User: The target is the B12-binding domain of the methanol--corrinoid protein from Methanosarcina barkeri.

Target sequence: KGTVVCHVAEGDVHDIGKNIVTALLRANGYNVVDLGRDVPAEEVLAAVQKEKPIMLTGTALMTTTMYAFKEVNDMLLENGIKIPFACGGGAVNQDFVSQFALGVYGEEAADAPKIADAIIAGTTDV

Starting nanobody sequence: EVQLLESGGGEVQPGGSLRLSCAASGFTFSNYDMSWYRQAPGKQREWVSYILKNGSAYYAESVKGRFTISRDNAKNTLYLQMSSLRAEDTAVYYCAKLNGYVYPDEPGEDSVVWGQGTLVTVKP

Computed backbone of the complex, before any changes:
Amino acid sequence: KGTVVCHVAEGDVHDIGKNIVTALLRANGYNVVDLGRDVPAEEVLAAVQKEKPIMLTGTALMTTTMYAFKEVNDMLLENGIKIPFACGGGAVNQDFVSQFALGVYGEEAADAPKIADAIIAGTTDV
Amino acid sequence: EVQLLESGGGEVQPGGSLRLSCAASGFTFSNYDMSWYRQAPGKQREWVSYILKNGSAYYAESVKGRFTISRDNAKNTLYLQMSSLRAEDTAVYYCAKLNGYVYPDEPGEDSVVWGQGTLVTVKP
Repeated sequence: KGTVVCHVAEGDVHDIGKNIVTALLRANGYNVVDLGRDVPAEEVLAAVQKEKPIMLTGTALMTTTMYAFKEVNDMLLENGIKIPFACGGGAVNQDFVSQFALGVYGEEAADAPKIADAIIAGTTDV
Repeated sequence: EVQLLESGGGEVQPGGSLRLSCAASGFTFSNYDMSWYRQAPGKQREWVSYILKNGSAYYAESVKGRFTISRDNAKNTLYLQMSSLRAEDTAVYYCAKLNGYVYPDEPGEDSVVWGQGTLVTVKP
């Protein structure tokens, strides 16, 4: 179905939510590249360049760490990569995610496979 | 139907300038991110620049500081102002409508609608 890269924001060690996301994506037929937790934006970029996913996910449980997602968003765009970046976790909300161009809000872990399915279905447009 | 018609290409000396235009029709231009790609003879098509629907612009490292992408939503037109041109900039330049996820070297088949291309030749 496609590859999804998953990570927890730099400075954040809370990975239970990410692990639920990876399990649900795998159960729905996606190939998951799990970068783990406390992942610097440079490492996220390198993995995206290598694996060429259809979607990137990020999880953050602290308001201080969720701002790493903006750095990831900007690095992707600066490198010519335009992929959905599904962001979630207890600190994250729609208002925050709407601040950056690639962001898609995931309220719960089950949203990840739904978003991925929508990406595949929505790659053609008039 | 979606149509993208590039113009403004031509021959230029090194260090010169050109302005490319892309007239767009068949879709609500302001709702889509737009891009320029280029393809040199014998090479793969490569990303040059894109501009988001909100006006934010991003550039490949090889053209940063020399090229400026812009859009005029009232005229449904995408622009690329090229300056300080070099021999390696010789290529066919393509206007692109971005429908989905995009990588600089491997845009998905259904992710991009391409224009016809306009040739830019920078004489050695």

Expert: All structures and binding effects discussed here are computational predictions, not experimental measurements.

User: With each chain numbered sequentially, the first trial is V102I in the binder's CDR3. What happens?

Expert: Predicted affinity is probably lower, so the starting design stays. Binder Val102 forms a backbone-to-backbone hydrogen bond with target Lys82. Isoleucine keeps that bond and adds packing against the same lysine, so the contacts do not explain the apparent loss.

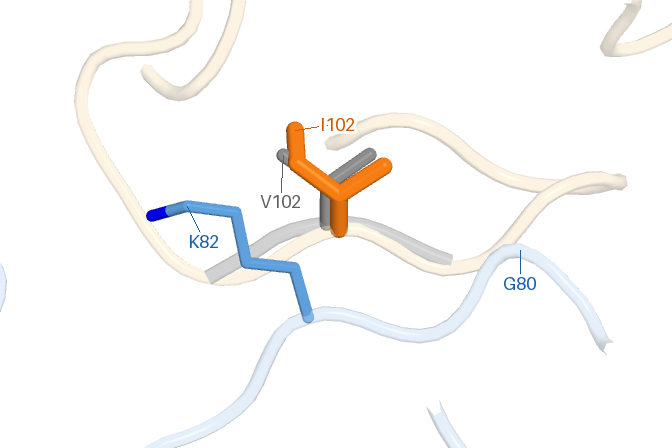
V102I beside target Gly80 and Lys82, with the old side chain gray, the new one orange and target residues blue. Throughout, dashed lines are the polar contacts of just the one model drawn; the discussion ignores those that don't recur across predictions.

User: What about Y101W, one position earlier?

Expert: Predicted affinity is about the same, and the substitution is not kept. Binder Tyr101 lies against target Ile54, Ile83 and Ile119. Tryptophan retains Ile83 but exchanges the other two for target Lys82, Pro84 and Thr124, which looks like an even trade.

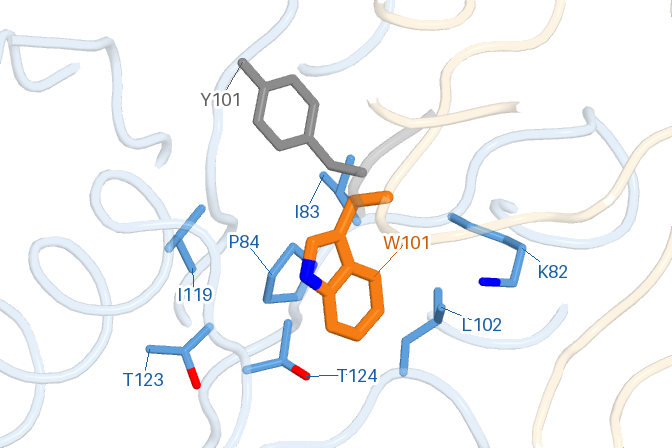
Y101W among target Lys82, Ile83, Pro84, Ile119 and Thr124.

User: How does Y58Q in CDR2 fare?

Expert: It is computed to be unfavorable. Binder Tyr58 rests on Leu77 and Glu78 in a target helix, and a flexible, polar glutamine may cover that surface less well than a ring. The variant cannot be placed reliably, so its contacts are unknown.

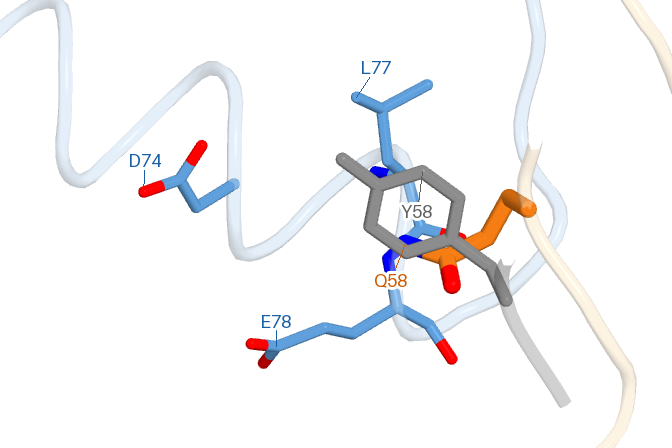
Y58Q near target Asp74, Leu77 and Glu78.

User: And Y103W, back in CDR3?

Expert: Predicted affinity is lower. Binder Tyr103 sits among target Val48, Lys52, Pro53, Ile81 and Ile83 and hydrogen-bonds to the backbone of Pro53. Tryptophan touches the same residues but loses the bond. That may be the cost, though contacts also change elsewhere, with binder Tyr101 leaving target Ile54 and Ile119.

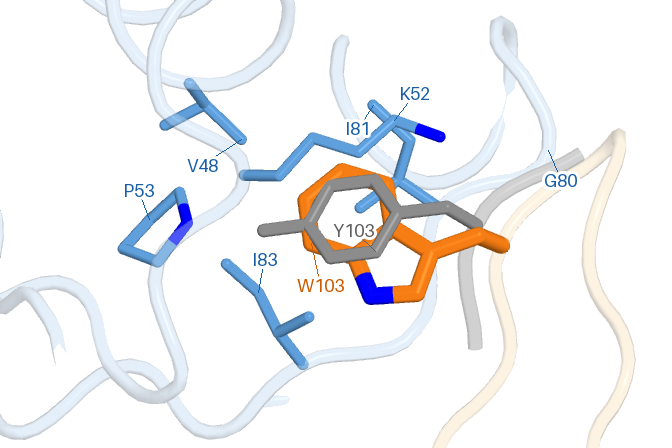
Y103W with target Val48, Lys52, Pro53, Ile81 and Ile83.

User: What if Y101W, V102I and D105G are made together in CDR3?

Expert: The combination is computed to be strongly unfavorable, and it yields no dependable model of the complex. Glycine cannot form the salt bridge that binder Asp105 makes with target Lys52, and it may loosen the loop. With three simultaneous substitutions, however, this trial cannot assign the blame.

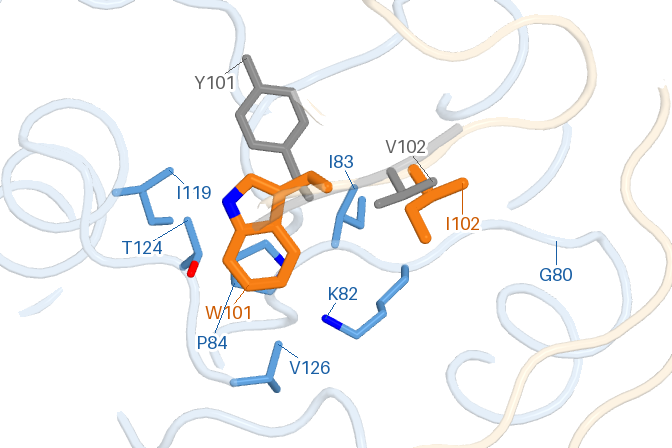
Y101W and V102I near target Lys82, Ile83, Pro84 and Ile119.

User: What does G100D do in the same loop?

Expert: Predicted affinity is lower with aspartate. Binder Gly100 only grazes target Lys82, and Asp100 brushes more residues, including target Ile83, Pro84 and Ile119, without settling against any. Hydrogen bonds appear elsewhere, but binder Glu106 loses its salt bridge to target Lys52. A charge beside nonpolar groups, or the loss of glycine's backbone freedom, could be responsible.

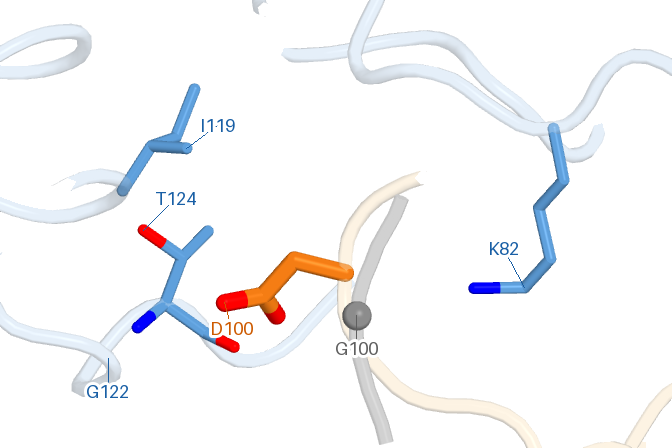
G100D with target Lys82, Ile119, Gly122 and Thr124.

User: How about Y101W and V102I with S111N, also in CDR3?

Expert: Predicted affinity is essentially unchanged, so the start remains the best design so far. Binder Trp101 lies on target Lys82, Ile83 and Pro84, and binder Ile102 keeps the backbone bond. Where binder Ser111 has no stable contact, asparagine just skims target Thr123 and Val126. Since the first two substitutions are tolerated here, D105G becomes the likelier cause of the earlier large loss.

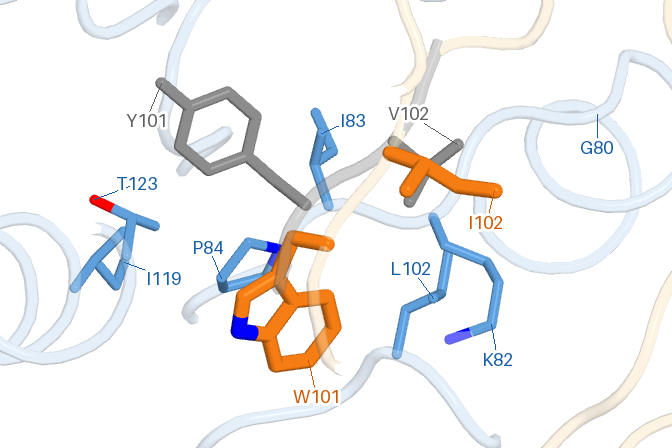
Y101W and V102I beside target Gly80, Lys82, Ile83 and Pro84.

User: What is the result of Y103I?

Expert: This substitution is computed to be unfavorable, with no trustworthy placement of the binder. Isoleucine lacks both the ring of binder Tyr103 and a hydroxyl to offer the backbone of target Pro53. Together with the tryptophan result, this suggests that hydrophobicity alone is not enough here.

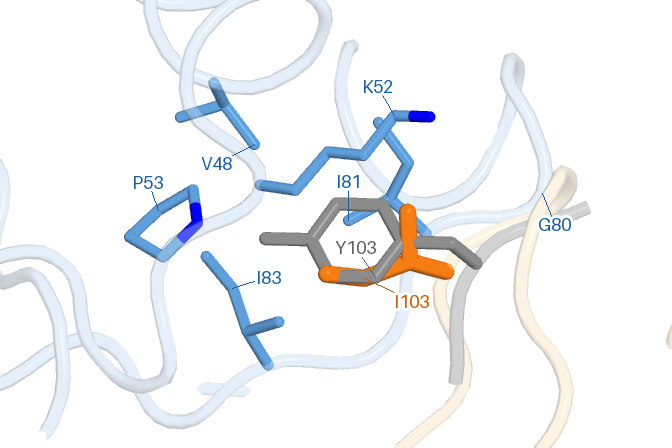
Y103I among target Val48, Lys52, Pro53, Ile81 and Ile83.

User: And V102E?

Expert: Predicted affinity is far lower. Glutamate might seem a natural partner for target Lys82, but binder Val102 bonds to that residue's backbone, not its charged tip. A charged side chain may disturb this pairing, although the modelled complex is too uncertain to show how.

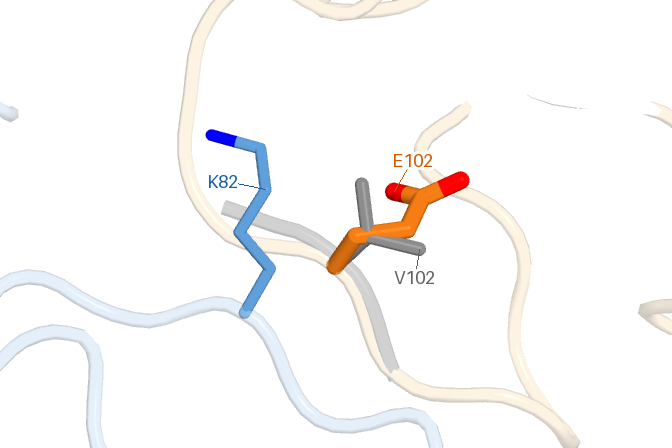
V102E next to target Lys82.

User: What happens with D105W?

Expert: It is computed to be strongly favorable and gives the new best design so far. Binder Asp105 gives up its salt bridge with target Lys52, and tryptophan spreads over target Val48, Lys52, Pro53, Ile81 and Ile83. This patch is largely nonpolar, counting the lysine's hydrocarbon stem, so burying it under a broad ring plausibly outweighs the charge pair.

The binder also shifts, which may contribute. Its Tyr58 gains a hydrogen bond to target Asp74, and its Lys64 a salt bridge to target Glu78. Meanwhile, binder Tyr103 leaves target Val48, and binder Tyr101 leaves target Ile54 and Ile119.

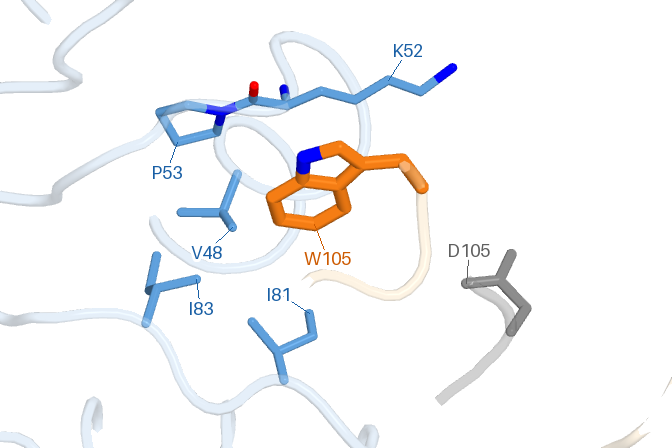
D105W with target Val48, Lys52, Pro53, Ile81 and Ile83, the old binder overlaid on the new pose.

User: With Trp105 in the binder, what do Y101W, V102I and P104L do?

Expert: Predicted affinity is much lower, and the set is dropped. Beforehand, binder Tyr101 and Val102 engage the target strand around Lys82, while binder Pro104 touches target Ile81. No reliable arrangement emerges afterward, so the contacts cannot single out a cause.

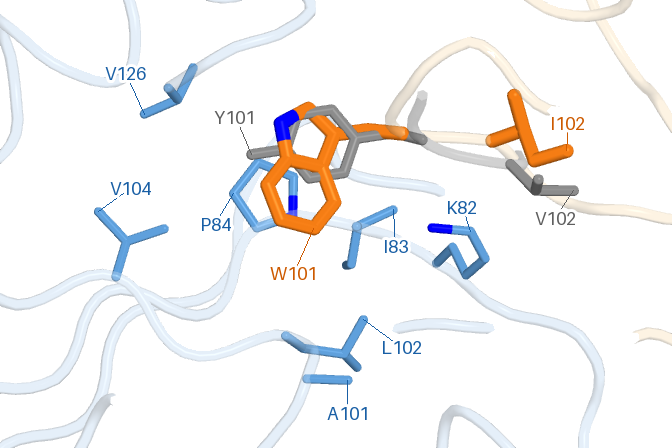
Y101W and V102I near target Lys82, Ile83, Pro84, Leu102 and Val104.

User: And Y101W alone on this background?

Expert: It is computed to be roughly neutral and is not carried forward. Like tyrosine, binder Trp101 covers target Lys82, Ile83 and Pro84, and it also reaches target Leu102 and Val104. Binder Asp110 comes close to target Asp125, however, and repulsion between them might offset the added packing.

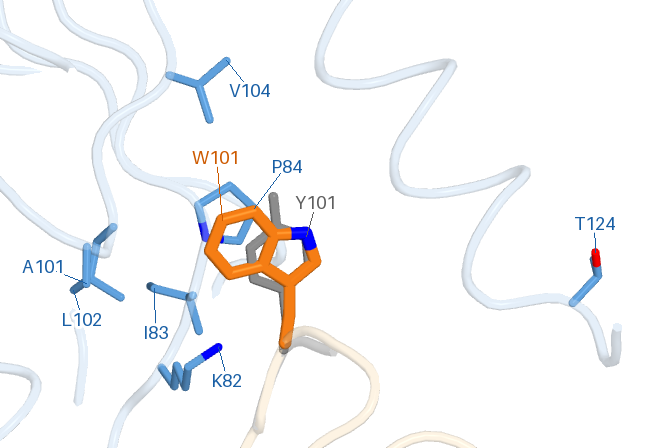
Y101W with target Lys82, Ile83, Pro84, Leu102 and Val104.

User: What about the CDR3 combination Y101W, V102I and E106D?

Expert: Predicted affinity is higher, and all three join D105W in the best design so far. Binder Trp101 again extends to target Leu102 and Val104, while binder Ile102 holds target Lys82 as valine does. Neither glutamate nor aspartate at binder position 106 has a persistent target contact in this comparison. The contacts leave the gain largely unexplained, and the credit goes to the set.

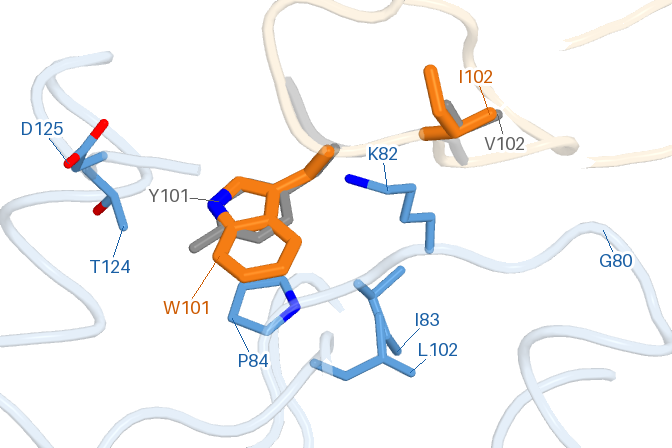
Y101W and V102I alongside target Lys82, Ile83, Pro84 and Leu102.

User: What does P104L do from there?

Expert: It is computed to be favorable and is kept. Binder Pro104 leans on target Ile81, whereas leucine lies against target Gly80 and Lys82 and forms a backbone-to-backbone hydrogen bond with Gly80. Unlike proline, leucine has a backbone NH and a less constrained main chain, which may permit this pairing. Binder Tyr50 also switches its hydrogen bond from target Gly80 to Leu77, and binder Gly100 gains one to target Lys82.

This design differs from the earlier, much poorer P104L combination only by E106D, so binder position 106 appears to matter greatly in this setting.

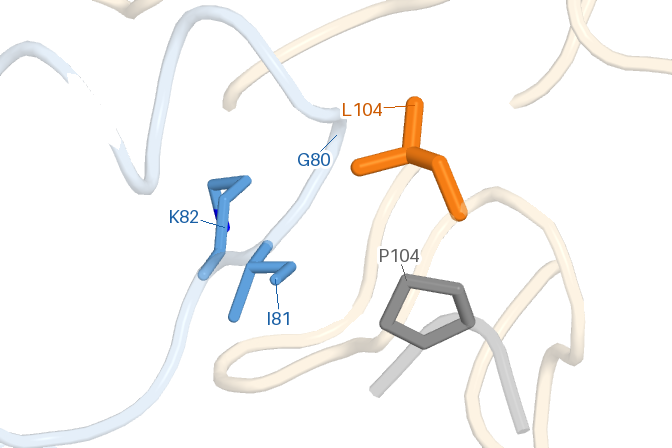
P104L beside target Gly80, Ile81 and Lys82.

User: How does Y50N in CDR2 turn out?

Expert: Predicted affinity is far lower, so tyrosine stays. Binder Tyr50 presses against target Leu77, Gly80 and Lys82 and bonds to the Leu77 backbone. The shorter asparagine hardly reaches Leu77 and Lys82, and the salt bridge from binder Lys64 to target Glu78 disappears. Polarity without the ring's reach seems insufficient.

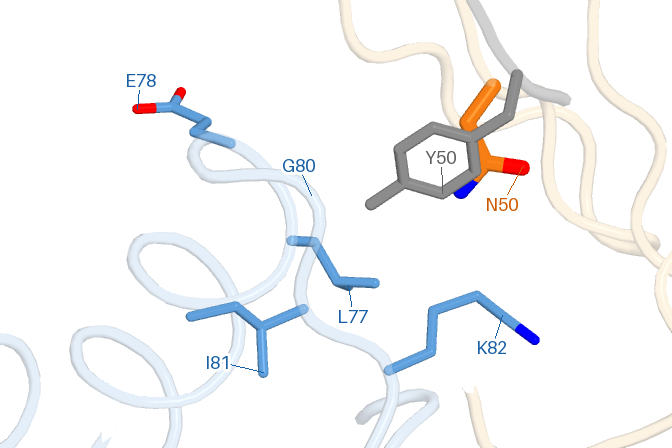
Y50N near target Leu77, Glu78, Gly80 and Lys82.

User: And Y50A?

Expert: Alanine is also computed to be strongly unfavorable. It keeps none of the lasting contacts of binder Tyr50, and binder Leu52 and Leu104 both come away from target Lys82. New contacts with target Val104 and Val126 do not compensate. Both replacements suggest that the tyrosine supports neighboring contacts as well as making its own.

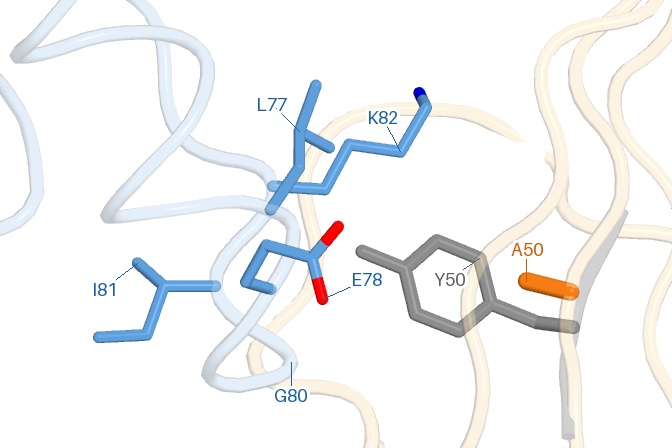
Y50A with target Leu77, Glu78, Gly80 and Lys82.

User: Which design is best overall?

Expert: It carries Y101W, V102I, P104L, D105W and E106D. Its predicted affinity is far higher than that of the start, and its interface is modelled with confidence.

Final sequence: EVQLLESGGGEVQPGGSLRLSCAASGFTFSNYDMSWYRQAPGKQREWVSYILKNGSAYYAESVKGRFTISRDNAKNTLYLQMSSLRAEDTAVYYCAKLNGWIYLWDPGEDSVVWGQGTLVTVKP

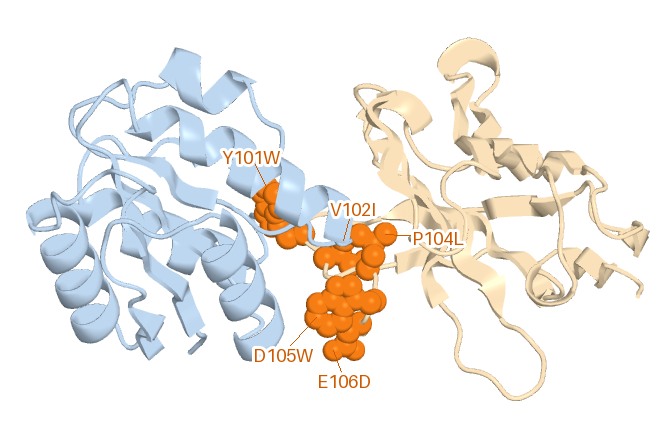
The whole final complex, with the target pale blue, the binder pale orange and the side chains that differ from the start as orange spheres.

User: What does this target want from a binder?

Expert: The predictions favor a CDR3 that pairs its backbone with the target's, binder Ile102 with target Lys82 and binder Leu104 with target Gly80. They also favor aromatic cover around target Lys52 and Ile81, from binder Trp105 and from binder Tyr103, which bonds to the backbone of target Pro53. Binder Trp101 and Ile102 are part of a gain only alongside Asp106, which forms a salt bridge with target Lys52 in the final model. Binder Leu104 is seen to help only on that background.

Outside CDR3, tyrosines are favored at binder positions 50 and 58, against the target helix at Leu77. Salt bridges from binder Asp33 to target Lys82 and from binder Lys64 to target Glu78 add to the modelled interface, though neither position is varied.

The predictions disfavor shrinking binder Tyr50 or Tyr58, replacing Tyr103 with tryptophan or isoleucine, placing acidic residues at binder positions 100 or 102, and probably glycine at 105. They also favor judging CDR3 substitutions in combination, since their effects depend on the rest of the loop.